The target is a methylated-DNA--[protein]-cysteine S-methyltransferase from Chloroflexota.

Target sequence: MTGFFERVYRVVRRIPPGRVVSYGDVARMLEHPHAARTVGWALGSLPEGSGVPWQRVINSEGRVSTSHQEDGVNLQRALLEAEGVEFDESGRVDWGRFGWVGLSRQEIEALLDA

Starting nanobody (both chains are numbered sequentially): EVQLVESGGGLVQAGGFLRLSCELRGSTSSIDDMAWFRQAPGKEREFVAGMADSTFYAEFVKGRFTISRDNAKSTVYLQMSSLKPEDTAIYFCARRVDETVGGTSYFKIYWGRGTQVTVSS

This is the structural model for those sequences.
């Protein structure tokens, strides 16, 4: 595992149920503000059953960005709806209601140095 | 339709070198969001190297592998050096694509068929 991928996973584990962030938000928290696509690769690399709540990371438009379906239902959306996240008619979440504020720099340093 | 074609695998002795290639064939706009994964028998597929916003490598690479690209040939490479028996695996090229379906954008990963790398001691 790369050091960056593990840092992504640690941050993502801290996202509360029912809250979402963008890939860019995670990248910015890790002081790599241009690494949103690499955050996506880190989350797409997760094995099944990893326990990392990858579903809580969505694109900056407020839409789910994975295409995996189970029984004709988008898995990421279904997981988020089970956590109480709501999507509008265009498939977008309201960032004001469901966005997570993230971690402070001090909190991130404590998380990554532990 | 975009196809990913890996080549360059084979049998090599420990300490040796291989260069894997992944050519994108068909209609393609970019090779900027590509990665290599590997899967050894009985193990889960694992990330090796990626080219996205910058290059990223798995910890086990430790400077032995380099990902690069040739845009004119629509090809991504994995230069492998100082190969070890534990590097034996099928190596897969992967491409991340943002596709729009019905006005909604999705992140999708396309996988190649893989190329076998076998490192003998």
């Amino acid at each position: 595992m790369t050091g960056f991928f593990e840092r992504v996973y640690r941050v993502v584990r801290r996202i509360p149920p029912g809250r979402v962030v963008s890939y860019g938000d995670v990248a910015r928290m890790l002081e790599h503000p241009h690494a949103a696509r690499t955050v996506g690769w880190a989350l797409g690399s997760l094995p099944e059953g990893s326990g990392v709540p990858w579903q809580r990371v969505i694109n900056s438009e407020g839409r789910v960005s994975t295409s995996h379906q189970e029984d004709g239902v988008n898995l990421q959306r279904a997981l988020l709806e089970a956590e109480g996240v709501e999507f509008d008619e265009s498939g977008r979440v309201d960032w004001g209601r469901f966005g997570w504020v993230g971690l402070s720099r001090q909190e991130i340093e404590a998380l990554l140095d532990a | 339709e975009v196809q990913l074609v890996e080549s360059g695998g084979g049998l090599v002795q420990a300490g040796g070198f291989l260069r894997l290639s992944c050519e994108l064939r068909g209609s393609t706009s970019s090779i900027d969001d590509m990665a290599w994964f590997r899967q050894a028998p009985g193990k889960e597929r694992e990330f090796v190297a990626g080219m996205a916003d910058s290059t990223f490598y798995a910890e086990f690479v430790k400077g032995r592998f380099t990902i690069s690209r040739d845009n004119a040939k629509s090809t991504v490479y994995l230069q492998m050096s100082s190969l070890k028996p534990e590097d034996t695996a099928i190596y897969f090229c992967a491409r991340r694509v943002d596709e729009t379906v019905g006005g909604t954008s999705y992140f999708k990963i396309y996988w190649g068929r893989g190329t076998q790398v076998t490192v003998s001691s």

Every structure and outcome described here is computed, and none has been measured.

Trial 1 makes the mutation Y106Q in CDR3, where the nanobody's Tyr106 rests against Ser67 in a target loop. The variant ranks worse than the starting design, which remains the incumbent. No reliable pose emerges for it. A flat aromatic ring probably covers this loop better than a flexible amide can.

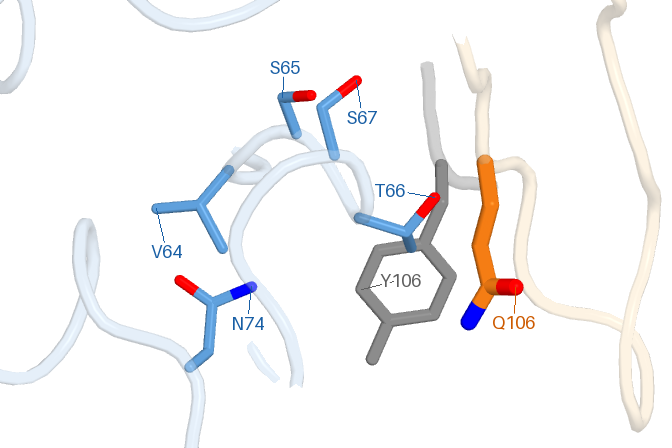
Y106Q beside target Ser65, Thr66 and Ser67, with the old side chain in gray, the new one in orange and target residues in blue. Here and below, any dashes link polar atoms that lie close in one sampled model; the description keeps to bonds found in a majority of the models.

In trial 2, R96I replaces a CDR3 arginine that lies against the target's Trp41 and close to the like charge of its Arg37. Predicted affinity falls sharply, and the variant cannot be placed with confidence. Removing an apparent repulsion is evidently not enough. Arginine can lay its guanidinium group against an indole ring, and a short, branched isoleucine may have neither the reach nor the chemistry to substitute.

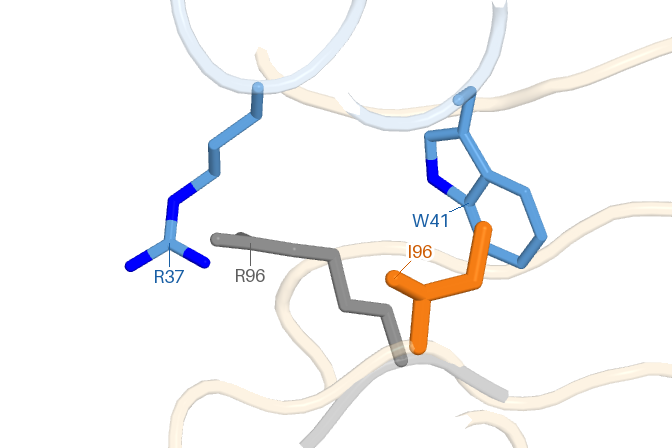
R96I laid onto the earlier design's pose, with target Arg37 and Trp41.

Trial 3 tests D53L in CDR2. Asp53 nestles against the target's His34, Ala35 and Arg37, and hydrogen-bonds to the backbone of Ala36, Arg37 and Thr38 as well as the Thr38 side chain. The mutation is predicted to be strongly deleterious, leaving no dependable binding mode. The aspartate appears to cap the start of a target helix, where exposed backbone NH groups need an acceptor. Leucine offers them none.

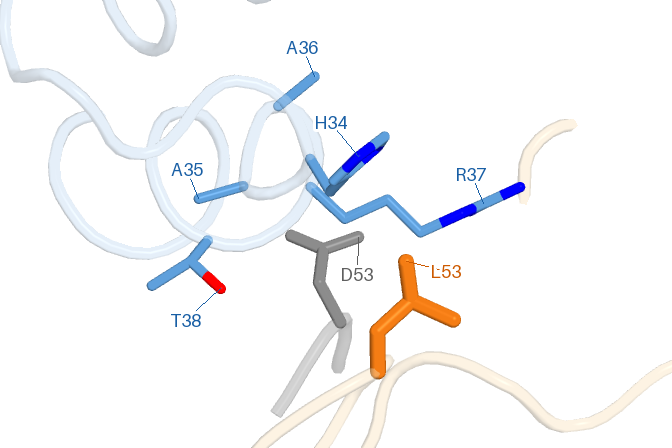
D53L laid onto the earlier design's pose, with target His34 through Thr38.

Trial 4, I109R, changes a CDR3 isoleucine that leans on the target's Trp41. This design is predicted to bind worse, and its position on the target is uncertain. The likely cost is the exchange of a compact hydrophobic neighbor of the indole for a long, charged one that prefers solvent.

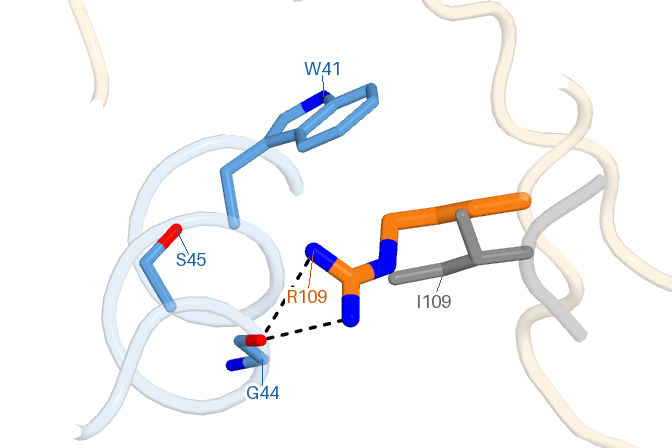
I109R with target Trp41, Gly44 and Ser45.

Trial 5 introduces G103D at a CDR3 glycine that only grazes the target's Arg63. The change is predicted to be neutral, so the incumbent stays. Asp103 does form a salt bridge with Arg63, and the nanobody's Arg96 gains contact with target Arg37. An ion pair on an exposed loop may simply repay little more than the cost of stripping water from its charges.

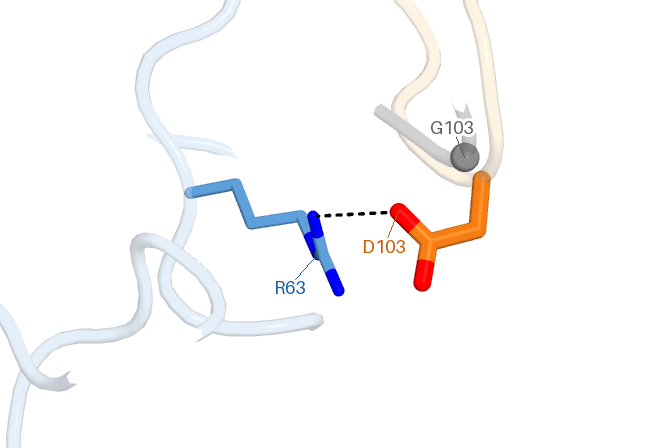
G103D with target Arg63.

In trial 6, F56K alters the CDR2 phenylalanine that sits against the target's Thr38. The modelled interface deteriorates badly, and no convincing pose is found. The ring presumably supplies a broad nonpolar cover beside the hydrogen bonds of Asp53, which a slender, charged lysine cannot reproduce.

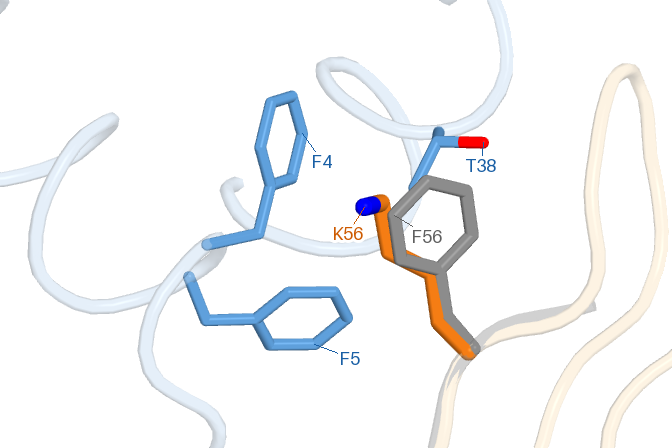
F56K laid onto the earlier design's pose, with target Phe4, Phe5 and Thr38.

Trial 7 makes M34Y in CDR1, where the nanobody's Met34 has only glancing contact with target Trp41. Predicted affinity rises substantially, and this variant becomes the incumbent. Tyr34 is just as marginal a partner for Trp41, and the only contact gained is between Arg96 and target Arg37. That also appeared with the neutral G103D, so the contacts do not explain the result. Position 34 usually faces into a nanobody's core, and the tyrosine may act indirectly by bracing its neighbors Asp33 and Ala35, both of which meet Trp41.

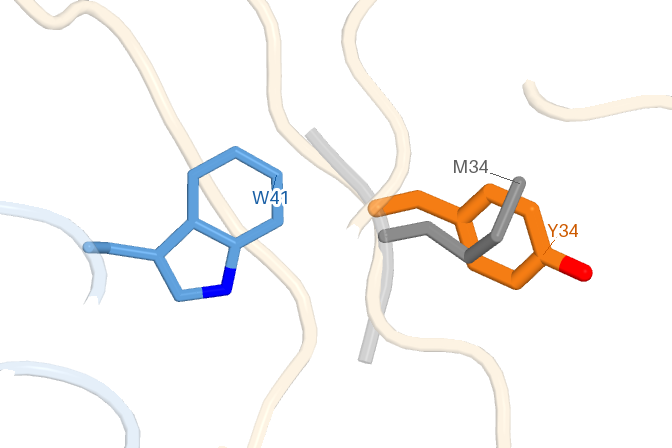
M34Y with target Trp41.

Trial 8 revisits that position with Y34L, replacing the tyrosine that just brushes target Trp41. The variant ranks far worse and has no well-defined pose, so Tyr34 is kept. Since methionine and leucine both fall well short of tyrosine, hydrophobicity alone seems insufficient. The ring's bulk, its shape or its hydroxyl could be what matters.

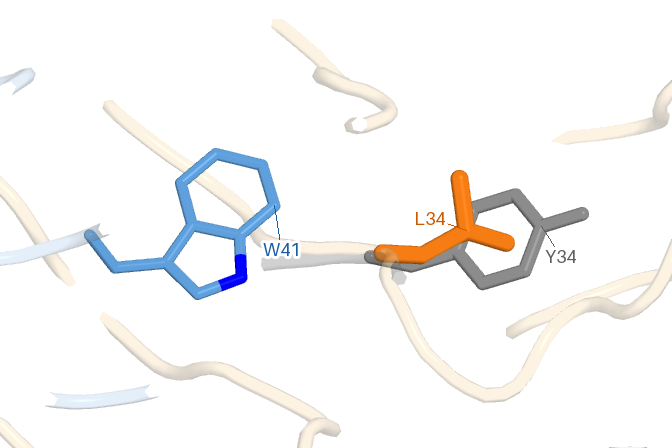
Y34L with target Trp41.

Trial 9 tries S54L at a CDR2 serine with no consistent contact with the target. The mutation is predicted to be deleterious, even though Leu54 now reaches the target's Ala35. An added contact need not be a net gain. One possibility is that a small polar residue better suits the turn that presents the neighboring Asp53.

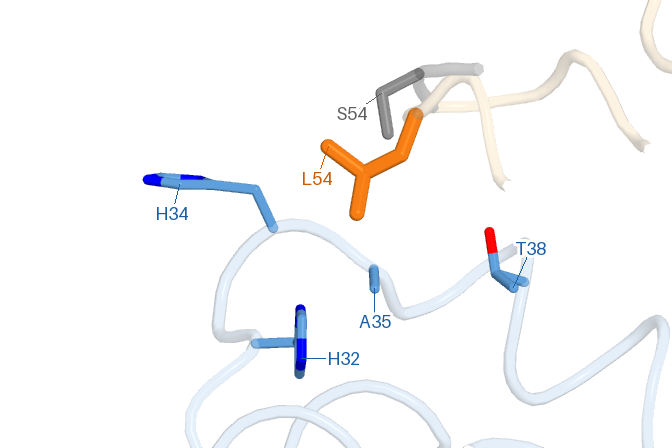
S54L with target His32, His34, Ala35 and Thr38.

In trial 10, A94T changes an alanine at the base of CDR3 whose methyl group sits against target Trp41. The design is predicted to bind much worse. Thr94 keeps only a faint contact with the indole, the nanobody's framework Phe37 loses its own contact with that ring, and Asp53 loses its hydrogen bond to the target's Thr38 side chain. The alanine probably forms the floor of a snug pocket, where even a modestly larger side chain displaces Trp41 and disturbs the surrounding fit.

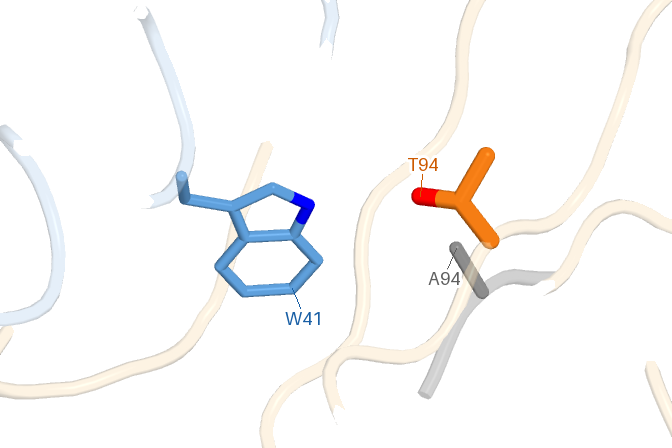
A94T with target Trp41.

Trial 11 makes G103I at the CDR3 glycine, which has no persistent target contact in the incumbent. The modelled interface improves, and Ile103 is carried forward alongside Tyr34. The isoleucine lies against the target's Arg63, while the nanobody's Phe107 gives up a contact with target Thr66. Arginine has a considerable nonpolar surface, and covering it may be worth more here than pairing with its charge, although aspartate was tested before Tyr34 was present. A branched residue may also stiffen the loop.

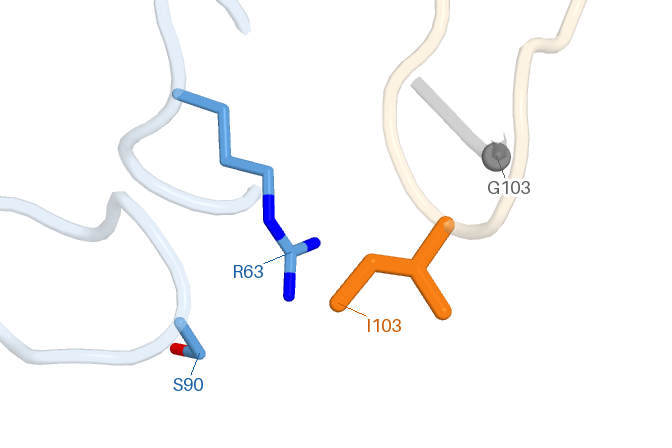
G103I with target Arg63 and Ser90, the old binder laid onto the new pose.

Trial 12 moves one residue along CDR3 with T104I, where the threonine lightly touches the target's Arg63 and Val64. Predicted affinity falls. Ile104 only skims Arg63 and Ser90 of the target, so it seems to bury little in return for losing a hydroxyl. What suits position 103 does not transfer to its neighbor.

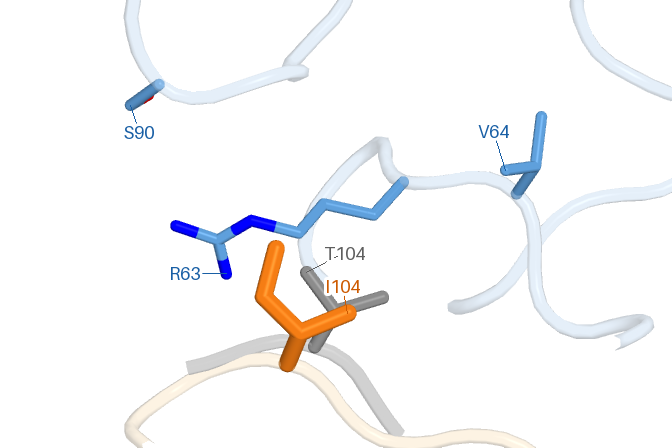
T104I with target Arg63, Val64 and Ser90.

Trial 13, E99S, concerns a CDR3 glutamate that makes no lasting contact with the target. The variant ranks far worse, with no trustworthy placement. Direct contacts cannot account for this. Glu99 may help hold the loop in shape, or add to a negative charge that complements the target's Arg37 from a distance.

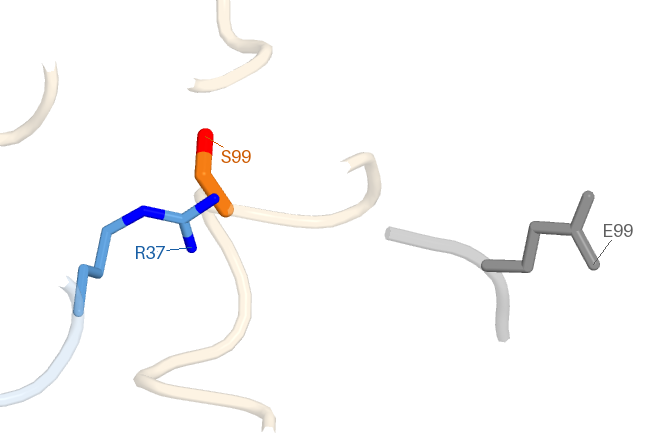
E99S laid onto the earlier design's pose, with target Arg37.

In trial 14, I109Q replaces the isoleucine that, in the incumbent, lies against both Trp41 and Gly44 of the target. The modelled interface deteriorates markedly. Gln109 still meets Trp41 but not Gly44, and other contacts shift. The nanobody's Arg96 slides from target Arg37 to Gly40, hydrogen-bonding to its backbone, while Ala52 comes against Arg37. Asp98 loses its salt bridge to Arg37, and Asp53 its bond to the Thr38 backbone. Taken with I109R, this suggests that a compact nonpolar side chain is needed to keep the target helix seated.

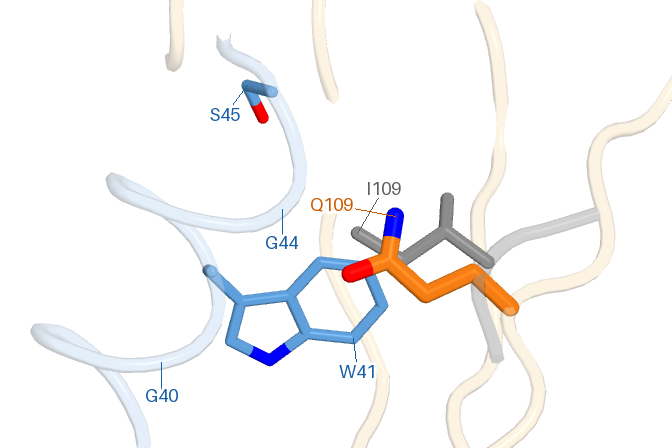
I109Q with target Gly40, Trp41, Gly44 and Ser45.

Trial 15 makes D98P at the CDR3 aspartate that forms a salt bridge with target Arg37. This is predicted to be highly deleterious, and the complex no longer settles into a credible pose. Proline removes the charge and also constrains the backbone, and this trial alone cannot separate the two effects.

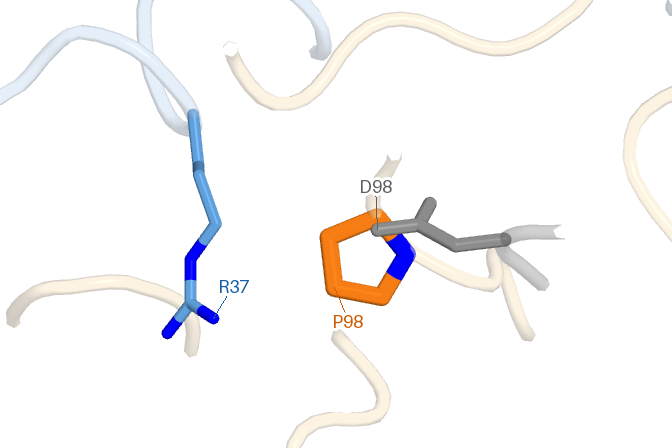
D98P with target Arg37.

Trial 16 tests R96L. In the incumbent, Arg96 lies against the target's Arg37 and Trp41 and hydrogen-bonds to the Arg37 backbone, despite the nearby like charge. The leucine variant is predicted to bind far worse, and its pose is unresolved. Leucine is branched differently from isoleucine and has the same outcome, which points toward the missing guanidinium or the shorter reach as the cause.

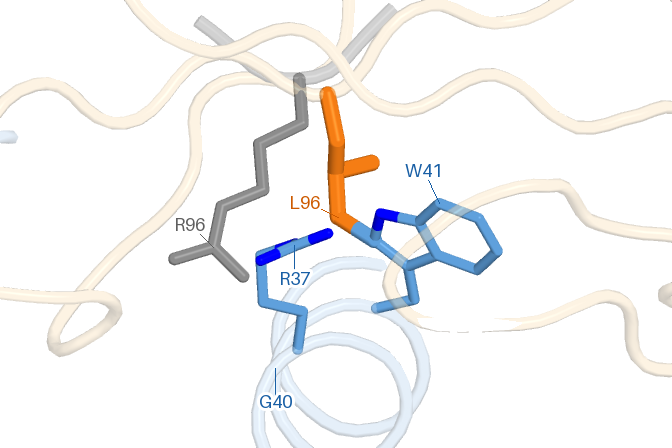
R96L with target Arg37, Gly40 and Trp41.

Trial 17 puts R96M at the same site, exchanging the arginine that meets target Arg37 and Trp41 for another long, unbranched residue. Predicted affinity drops steeply, with no secure pose. Methionine mimics arginine's stalk but cannot donate its hydrogen bond, so the polar head group seems to be what all these substitutions lack. The nanobody's nearby Asp33 and Asp98 may offset the repulsion between the two arginines.

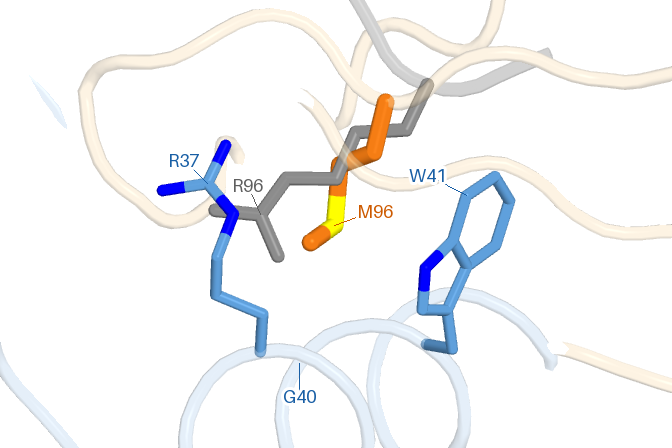
R96M with target Arg37, Gly40 and Trp41.

Trial 18, D98Q, swaps the aspartate paired with target Arg37 for a neutral amide. The design ranks much worse. Gln98 finds no stable partner on the target, and farther along CDR3, Phe107 loses contact with the target's Tyr23 and Gly40. Because glutamine imposes none of proline's backbone restrictions, the lost carboxylate is the simplest explanation for both results. Its salt bridge may help position the rest of the loop.

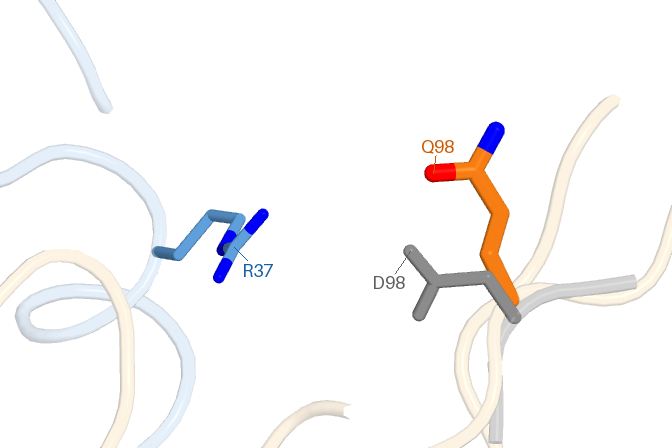
D98Q with target Arg37.

The best design overall is the incumbent from trial 11, carrying M34Y/G103I. It ranks far better than the starting nanobody, and its interface is predicted with moderate confidence.

Final sequence: EVQLVESGGGLVQAGGFLRLSCELRGSTSSIDDYAWFRQAPGKEREFVAGMADSTFYAEFVKGRFTISRDNAKSTVYLQMSSLKPEDTAIYFCARRVDETVGITSYFKIYWGRGTQVTVSS

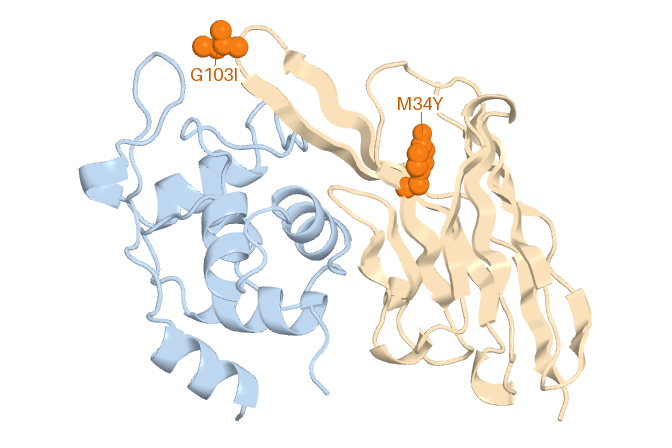
The whole final complex, with the target in pale blue, the nanobody in pale orange and the side chains that differ from the start as orange spheres.

The predictions favor a binder built around the target helix that carries Arg37, Thr38 and Trp41. Trp41 wants a close-fitting, largely nonpolar pocket, formed by the nanobody's Ala35, Phe37, Ala94 and Ile109, with Arg96 alongside and a hydrogen bond from Asp33. Position 94 is best kept small and position 109 hydrophobic. The target's Arg37 wants carboxylates, supplied by Asp33 and Asp98, and the start of its helix wants an acceptor such as Asp53. Position 96 favors arginine over every hydrophobic replacement tried, despite the like charge nearby.

Around this center, the models favor aromatic side chains: Phe56 against the target's Phe4, His32 and Thr38, and Tyr106 along its Ser65 to Ser67 loop. The nanobody's Phe107 pairs backbone to backbone with target Ser65, and its framework Phe47 and Trp111 cover target Phe5 and Ser45 respectively, though these positions were not varied. Isoleucine at 103 suits the target's Arg63, while Tyr34 and Glu99 are favored despite making little or no direct contact. The predictions argue against crowding Trp41, removing the acidic groups around the target's Arg37, trading the interface's rings for flexible polar chains, and adding hydrophobic bulk at positions 54 or 104.